Nanobody substitutions against bacterial excinuclease ABC subunit C

Target, excinuclease ABC subunit C: MFFYIYVLESIKDGKRYIGYTNNLKKRIEEHKKGMSFSTKFRLPFELAYFEGCKNIEDAKRRENYLKTTQGRRFLGLRLQEHKRHKTAFGSGS

Starting nanobody, numbered sequentially along the chain: QVQLVESGGRLVQTGGSLRLSCAASGDTFSDYDMGWFRQAPGKEREFVAAISRDGSRTYYADSVAGRFTISRDNAKNTVALQMNSLKPEDTAIYYCAAERDSYDGDLKDYWGQGTQVTVSS

Folding the sequences together gives this model.
């Protein structure tokens, strides 16, 4: 059984939301339907990234890390081509 | 497993102010996004305000925007709702809510018992 750490990016504010779950599809649909008061007013979101591991404590530690300044830097480097591609199409540049 | 206890609800006159407080225990408070909801008699529970777990973002229902302010103190494990310019329509039981992701595939939310706010004409 995998535990997933996932990263949503708000189209509305351009900022991230980071969470974890053992059912990624269900959790993403819950956010999209406005079932979370934590994300409801930041809709819509795009799923930008996820990782999986087999131990819940590893997933929890990873979620906390990705919320730090160091984790934000990791995500910036990890997603640099996705962000460059998205900026090129989204801005018309 | 977080437990929430609201306080501060009472009777106030129209135009008055009131501060609600919610104390959290039993888990790591800084892992939770926090919110306030209210329910008037015979009506559905409605969203009032929310604050992100690091305190950097706040959100308000249109009916209270500009009058209510949510804040949190992660060192004291509390969230507060400052209510100004109160109206009779603000009369309700006010609930503190906490939300986090969970490993079992379900979003987890937790609720206090509520505190009664009554705004008289």
């Amino acid at each position: 059984m995998f535990f997933y750490i996932y990263v949503l990016e708000s189209i509305k504010d351009g900022k991230r939301y980071i969470g974890y779950t053992n059912n990624l599809k269900k959790r993403i649909e819950e956010h999209k339907k406005g079932m979370s008061f934590s994300t409801k007013f930041r809709l819509p979101f795009e799923l930008a990234y996820f990782e999986g591991c087999k131990n819940i404590e590893d997933a929890k530690r990873r979620e906390n890390y990705l919320k730090t300044t160091q984790g934000r830097r990791f995500l910036g480097l990890r997603l640099q081509e996705h962000k460059r591609h998205k900026t090129a199409f989204g801005s018309g540049s | 497993q977080v437990q929430l206890v609201e306080s501060g609800g009472r009777l106030v006159q129209t135009g008055g102010s009131l501060r609600l407080s919610c104390a959290a225990s039993g888990d790591t408070f800084s892992d939770y996004d926090m919110g306030w909801f209210r329910q008037a008699p015979g009506k559905e529970r409605e969203f009032v305000a929310a604050i992100s777990r690091d305190g950097s973002r706040t959100y308000y229902a249109d009916s209270v925007a500009g009058r209510f302010t949510i804040s949190r103190d992660n060192a004291k494990n509390t969230v507060a709702l400052q209510m100004n310019s109160l109206k009779p329509e603000d009369t309700a039981i006010y609930y503190c809510a906490a939300e986090r992701d969970s490993y079992d595939g379900d979003l987890k939310d937790y609720w206090g018992q509520g505190t009664q706010v009554t705004v008289s004409s």

All structures and binding effects here are computed predictions, so experiments could tell a different story.

The first candidate changes R to F at position 57 in CDR2 and L to I at position 107 in CDR3, and is predicted to improve binding. R57 has a salt bridge with target D13 but sits against the positive K15 and R42. Phenylalanine gives up the bridge and keeps the packing, plausibly relieving repulsion. I107 touches target R27, E30 and S36, as leucine does. Neither substitution is isolated, and both enter the running best.

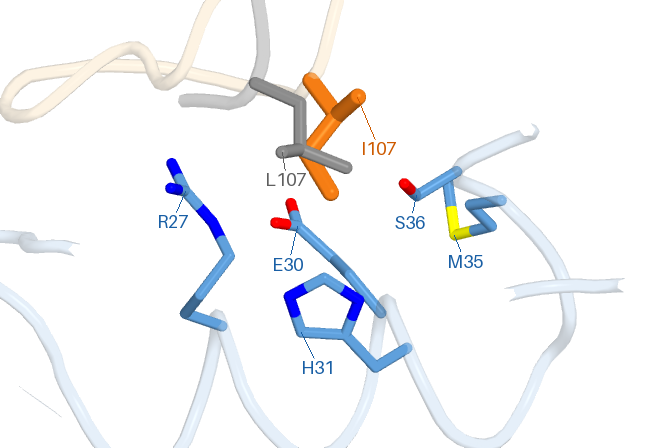
L to I at position 107 near target R27, E30 and S36, with the old side chain gray, the new one orange and target residues blue. In every panel, a dashed line is a polar contact in that particular model; the description keeps to bonds found in a majority of the models.

Next come D to Q at position 33 in CDR1 and Y to R at position 103 in CDR3. This pair is predicted to impair binding severely. In the running best, D33 hydrogen bonds to target S38, and Y103 lies against target F3, Y20, T21 and I56. The candidate has no reliable docked structure, though a charge seems ill suited to that largely nonpolar patch.

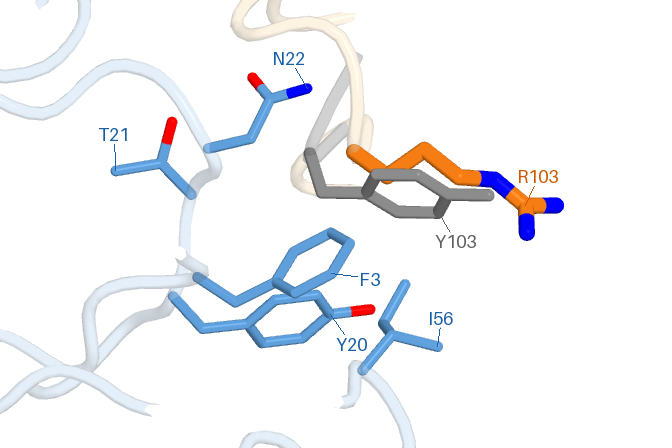
Y to R at position 103, with target F3, Y20 and I56.

Combining D to Q at position 33 with Y to S at position 103 is also predicted to impair binding greatly. Again the model cannot place the nanobody with confidence. Serine is too small to cover the surface that tyrosine does, but the shared Q33 could be responsible in both cases.

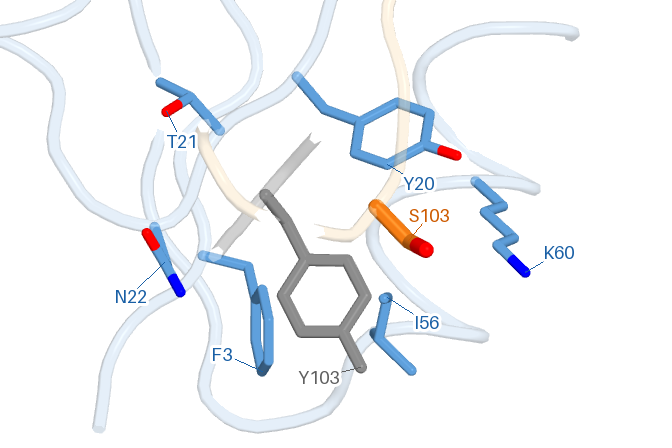
Y to S at position 103, with target F3, Y20 and I56.

With A to S at position 98 and I to N at position 107, both in CDR3, the prediction is impaired binding. Either residue at 98 only grazes target F37. Asparagine at 107 keeps contact with target R27 but loses E30 and S36, suggesting that a nonpolar side chain fills this spot better.

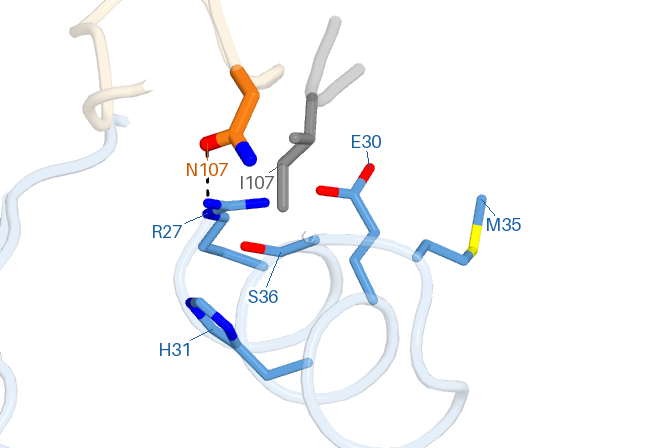
I to N at position 107 beside target R27, E30 and S36.

Changing A to E at position 97 and D to R at position 106, both in CDR3, is predicted to impair binding. D106 forms a salt bridge with target K26, which arginine turns into a meeting of like charges, although it removes an unfavorable pairing with E30. E97 still touches target F37, but brings a carboxylate to a hydrophobic ring. Either could be costly.

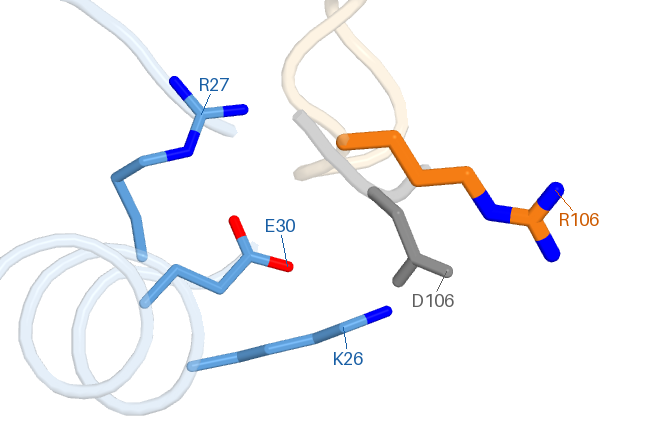
D to R at position 106 near target K26, R27 and E30.

The next candidate has E to R at position 99 and D to T at position 101, both in CDR3. Binding is predicted to be heavily impaired. E99 accepts hydrogen bonds from target S36, S38 and the F37 backbone, a job arginine cannot do, while threonine cannot replace the salt bridge from D101 to target R27. With no dependable complex to inspect, these explanations remain inferences.

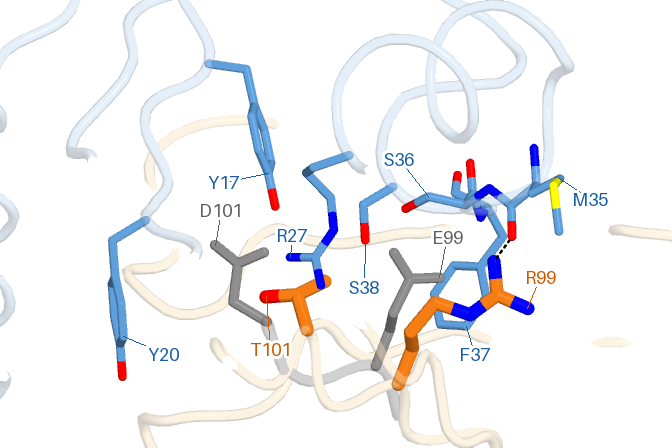
E to R at position 99 and D to T at position 101, with target R27, S36, F37 and S38.

E to D at position 99 plus Y to L at position 103 is predicted to impair binding. The shorter acid still hydrogen bonds to target S36 and S38, but its backbone partner shifts from F37 to S38. Leucine covers the tyrosine's patch, yet the hydrogen bonds from position 103 to target N22 disappear, as does the D106 bridge to target K26. The loop appears to sit differently.

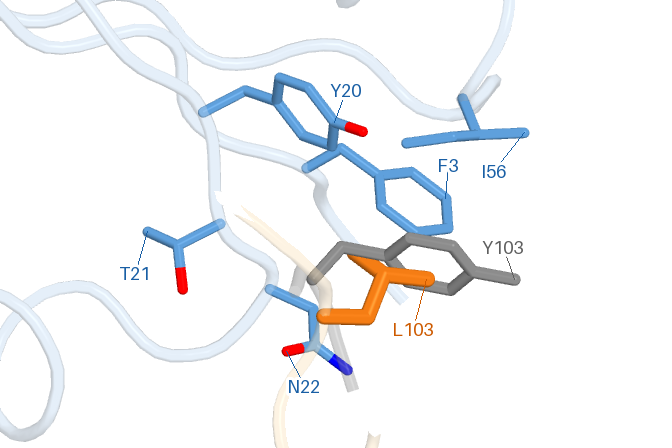
Y to L at position 103 against target F3, Y20, N22 and I56.

For D to L at position 33 with I to R at position 107, the model predicts greatly impaired binding. No trustworthy arrangement emerges. Leucine cannot make the hydrogen bond from D33 to target S38, and arginine would put a positive charge where isoleucine rests on target R27.

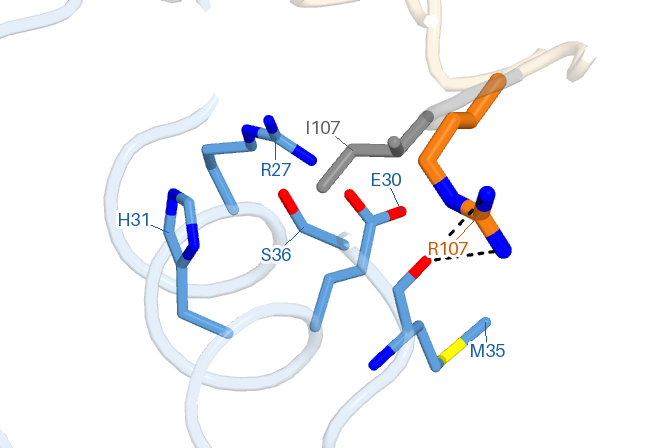
I to R at position 107 near target R27, E30 and S36.

Y to H at position 103 and D to I at position 109, in CDR3, leave predicted binding about the same. Histidine still reaches target F3 and I56, though no longer Y20 or T21, and isoleucine touches target F37 as aspartate does. A smaller ring seems tolerable in this pairing, but the running best stays.

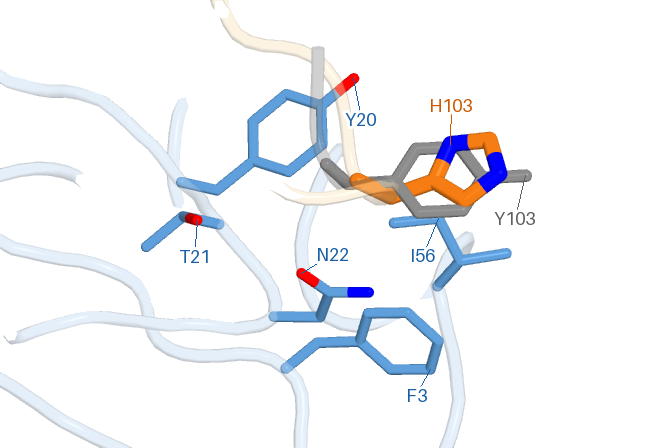
Y to H at position 103, with target F3, Y20 and I56.

Substituting D to W at position 33 and A to S at position 98 is predicted to impair binding. Tryptophan packs against target Y17 and S38 but forfeits the S38 hydrogen bond, and D109 loses contact with target F37. The extra surface may not repay the lost bond, although S98, still marginal to the interface, could also contribute.

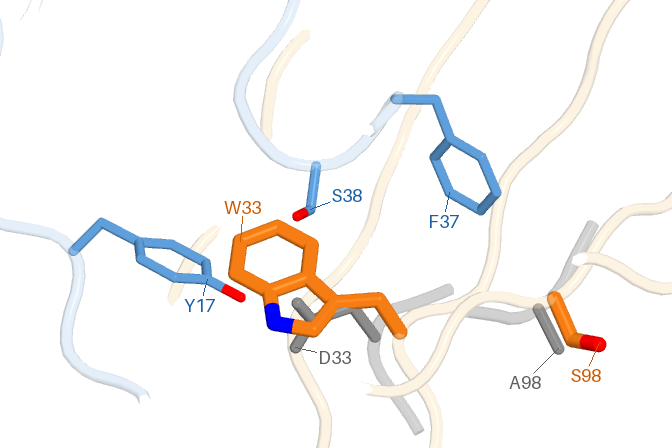
D to W at position 33 and A to S at position 98, with target Y17, F37 and S38.

Impaired binding is the prediction for A to Y at position 97 with D to M at position 109. Both positions touch target F37 before and after, while the backbone of binder S102 loses its hydrogen bond to target R27. The contacts explain little here, though two larger side chains might crowd the ring.

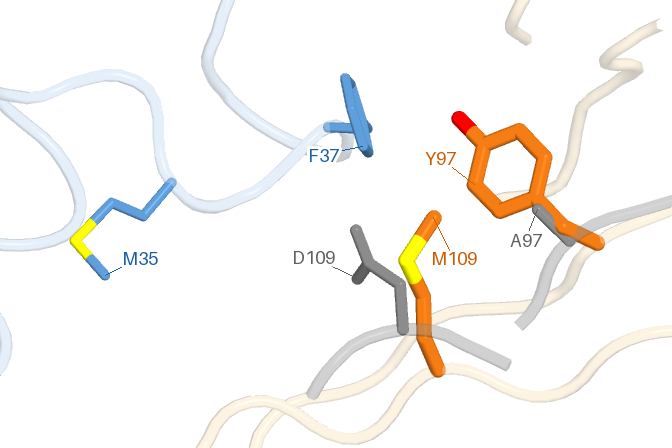
A to Y at position 97 and D to M at position 109, with target M35 and F37.

A candidate with F to G at position 57 and E to Q at position 99 is predicted to impair binding. Glycine abandons the packing on target K15 and R42, and nearby binder Y59 loses its hold on target K12 and F41. Glutamine bonds to the backbone of target M35 and F37, but misses the serines that glutamate engages. Both regions are disturbed, so the cause is ambiguous.

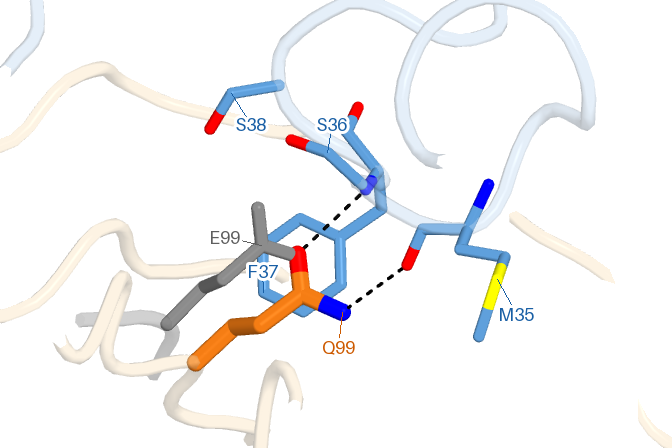
E to Q at position 99 along target M35, S36, F37 and S38.

S to L at position 52 in CDR2, together with A to V at position 97, is predicted to improve binding. Serine has no consistent partner, whereas leucine reaches target Y17, to which binder D33 now also hydrogen bonds. Valine keeps the contact with target F37 using a slightly larger nonpolar group. Better packing on these aromatic rings is a likely explanation, and both substitutions join the running best.

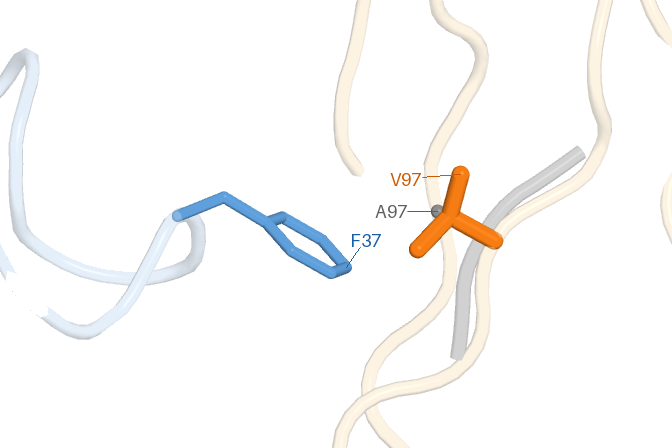
A to V at position 97 beside target F37.

Then come G to D at position 35 in CDR1 and G to A at position 105 in CDR3, predicted to impair binding drastically. The resulting complex is too uncertain to interpret. G35 lies at the edge of target F37, where a charged side chain may not fit. G105 bonds through its backbone to target R27, possibly in a conformation that alanine disfavors.

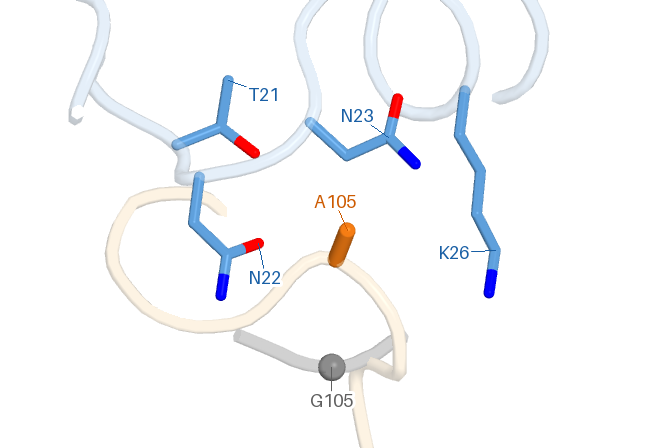
G to A at position 105 near target T21, N22, N23 and K26.

With D to I at position 101 and D to H at position 109, the candidate is predicted to improve binding. Isoleucine gives up a hydrogen bond to target Y6 and the R27 salt bridge, but still packs against R27. Histidine keeps the contact with target F37, and binder I107 shifts from target R27 to M35. Perhaps the two aspartates cost more to strip of water than their contacts return. The pair is carried forward in the running best.

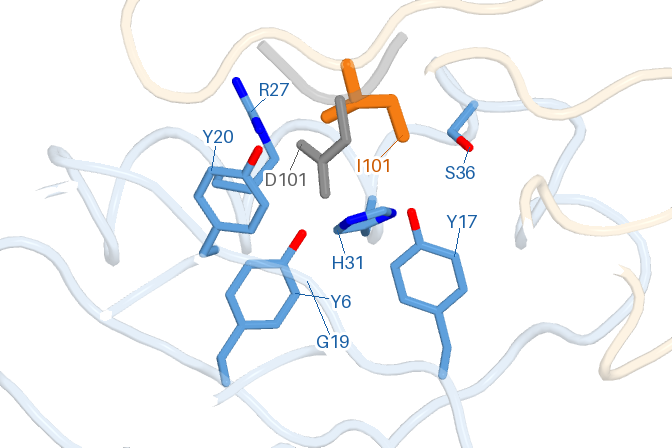
D to I at position 101, with target Y6, Y17 and R27.

I to G at position 101 and I to L at position 107 together are predicted to impair binding. Glycine hardly reaches target R27, and framework F37 of the binder loses contact with target F41. Leucine picks up target R27, and binder D31 gains a salt bridge to target K60, but these apparently do not compensate.

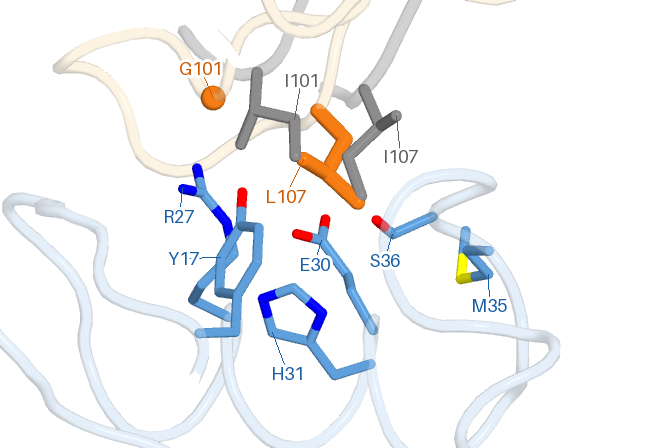
I to G at position 101 and I to L at position 107, with target R27, E30, M35 and S36.

Pairing V to Y at position 97 with Y to Q at position 103 is predicted to impair binding sharply. Glutamine preserves hydrogen bonds to target T21 and N22, but its packing shrinks to Y20 and I56, leaving F3 behind. Y97 still touches target F37. Lost aromatic coverage and crowding at 97 are both plausible causes.

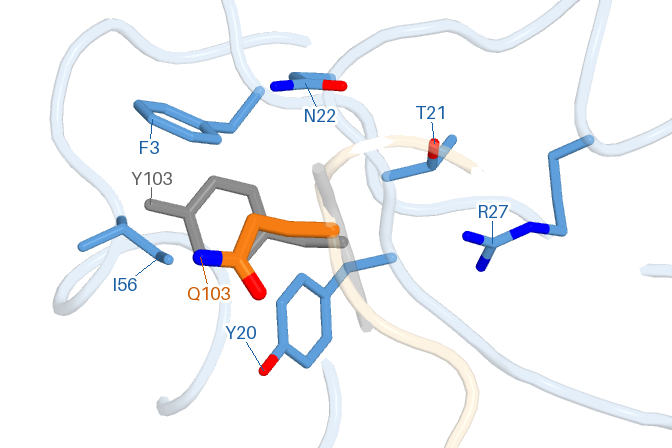
Y to Q at position 103, with target F3, Y20, N22 and I56.

Predicted binding is essentially unchanged by R to D at position 53 in CDR2 with E to Q at position 99. Aspartate removes the like-charge pairing with target K67 but scarcely contacts it. This time glutamine keeps the hydrogen bonds to target S36, S38 and the F37 backbone, suggesting that these matter more than the charge. The running best is retained.

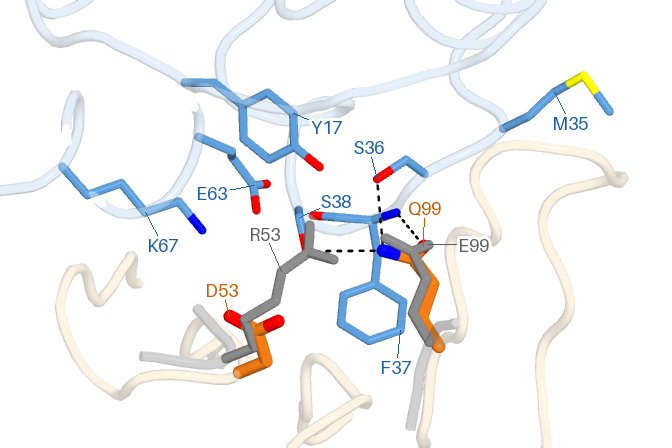
R to D at position 53 and E to Q at position 99, with target S36, F37, S38 and K67.

Changing I to V at position 101 and I to L at position 107 is predicted to impair binding. Valine only brushes target Y17 and R27, leucine trades target E30 for R27, and binder F37 again loses target F41. Shorter reach at 101 may be the problem, but L107 accompanies both the glycine and the valine and could account for either result.

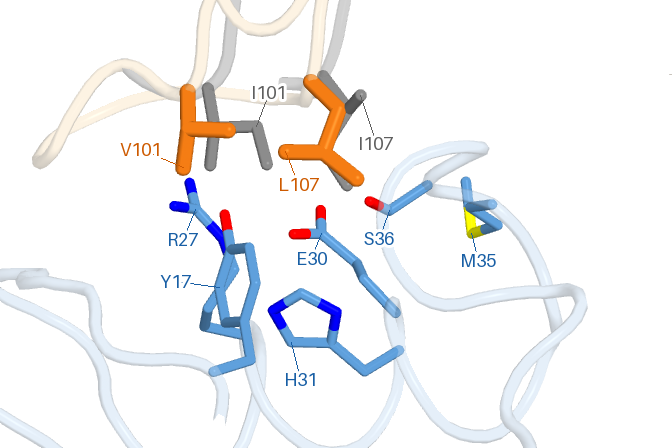
I to V at position 101 and I to L at position 107, with target Y17, R27, E30 and M35.

The best design overall carries L52, F57, V97, I101, I107 and H109, and is predicted to improve binding greatly over the start: QVQLVESGGRLVQTGGSLRLSCAASGDTFSDYDMGWFRQAPGKEREFVAAILRDGSFTYYADSVAGRFTISRDNAKNTVALQMNSLKPEDTAIYYCVAERISYDGDIKHYWGQGTQVTVSS

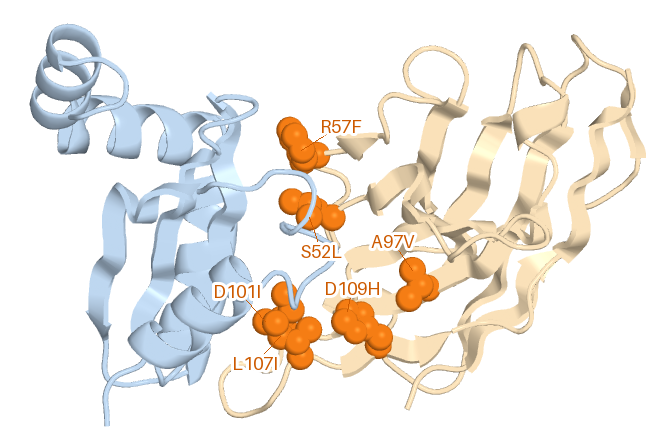
The final complex, with the target pale blue, the binder pale orange and side chains that differ from the start as orange spheres.

The predictions favor a binder that surrounds target F37, using framework F37, A50, a compact nonpolar residue such as valine at 97, and histidine at 109. Beside this cluster, they favor aspartate at 33 for target S38, and glutamate at 99, or in one setting glutamine, to hydrogen bond with target S36 and S38. Further along CDR3, the preferred residues are isoleucine at 101 against target R27, an aromatic at 103 over target F3 and I56, aspartate at 106 for target K26, and isoleucine at 107 against target E30, M35 and S36. In CDR2, they favor leucine at 52 on target Y17 and phenylalanine at 57 on target K15 and R42, with binder F47 and Y59 covering target F41.

The modelled results argue against arginine at 99, 103, 106 or 107, bulk or charge at 97, shortening 57 or 101, and replacing D33, G35 or G105. Because the substitutions come in pairs, these preferences are inferred from combinations. Overall, the predictions favor close nonpolar packing, even against the target's basic side chains, with well-placed hydrogen bonds to its serines.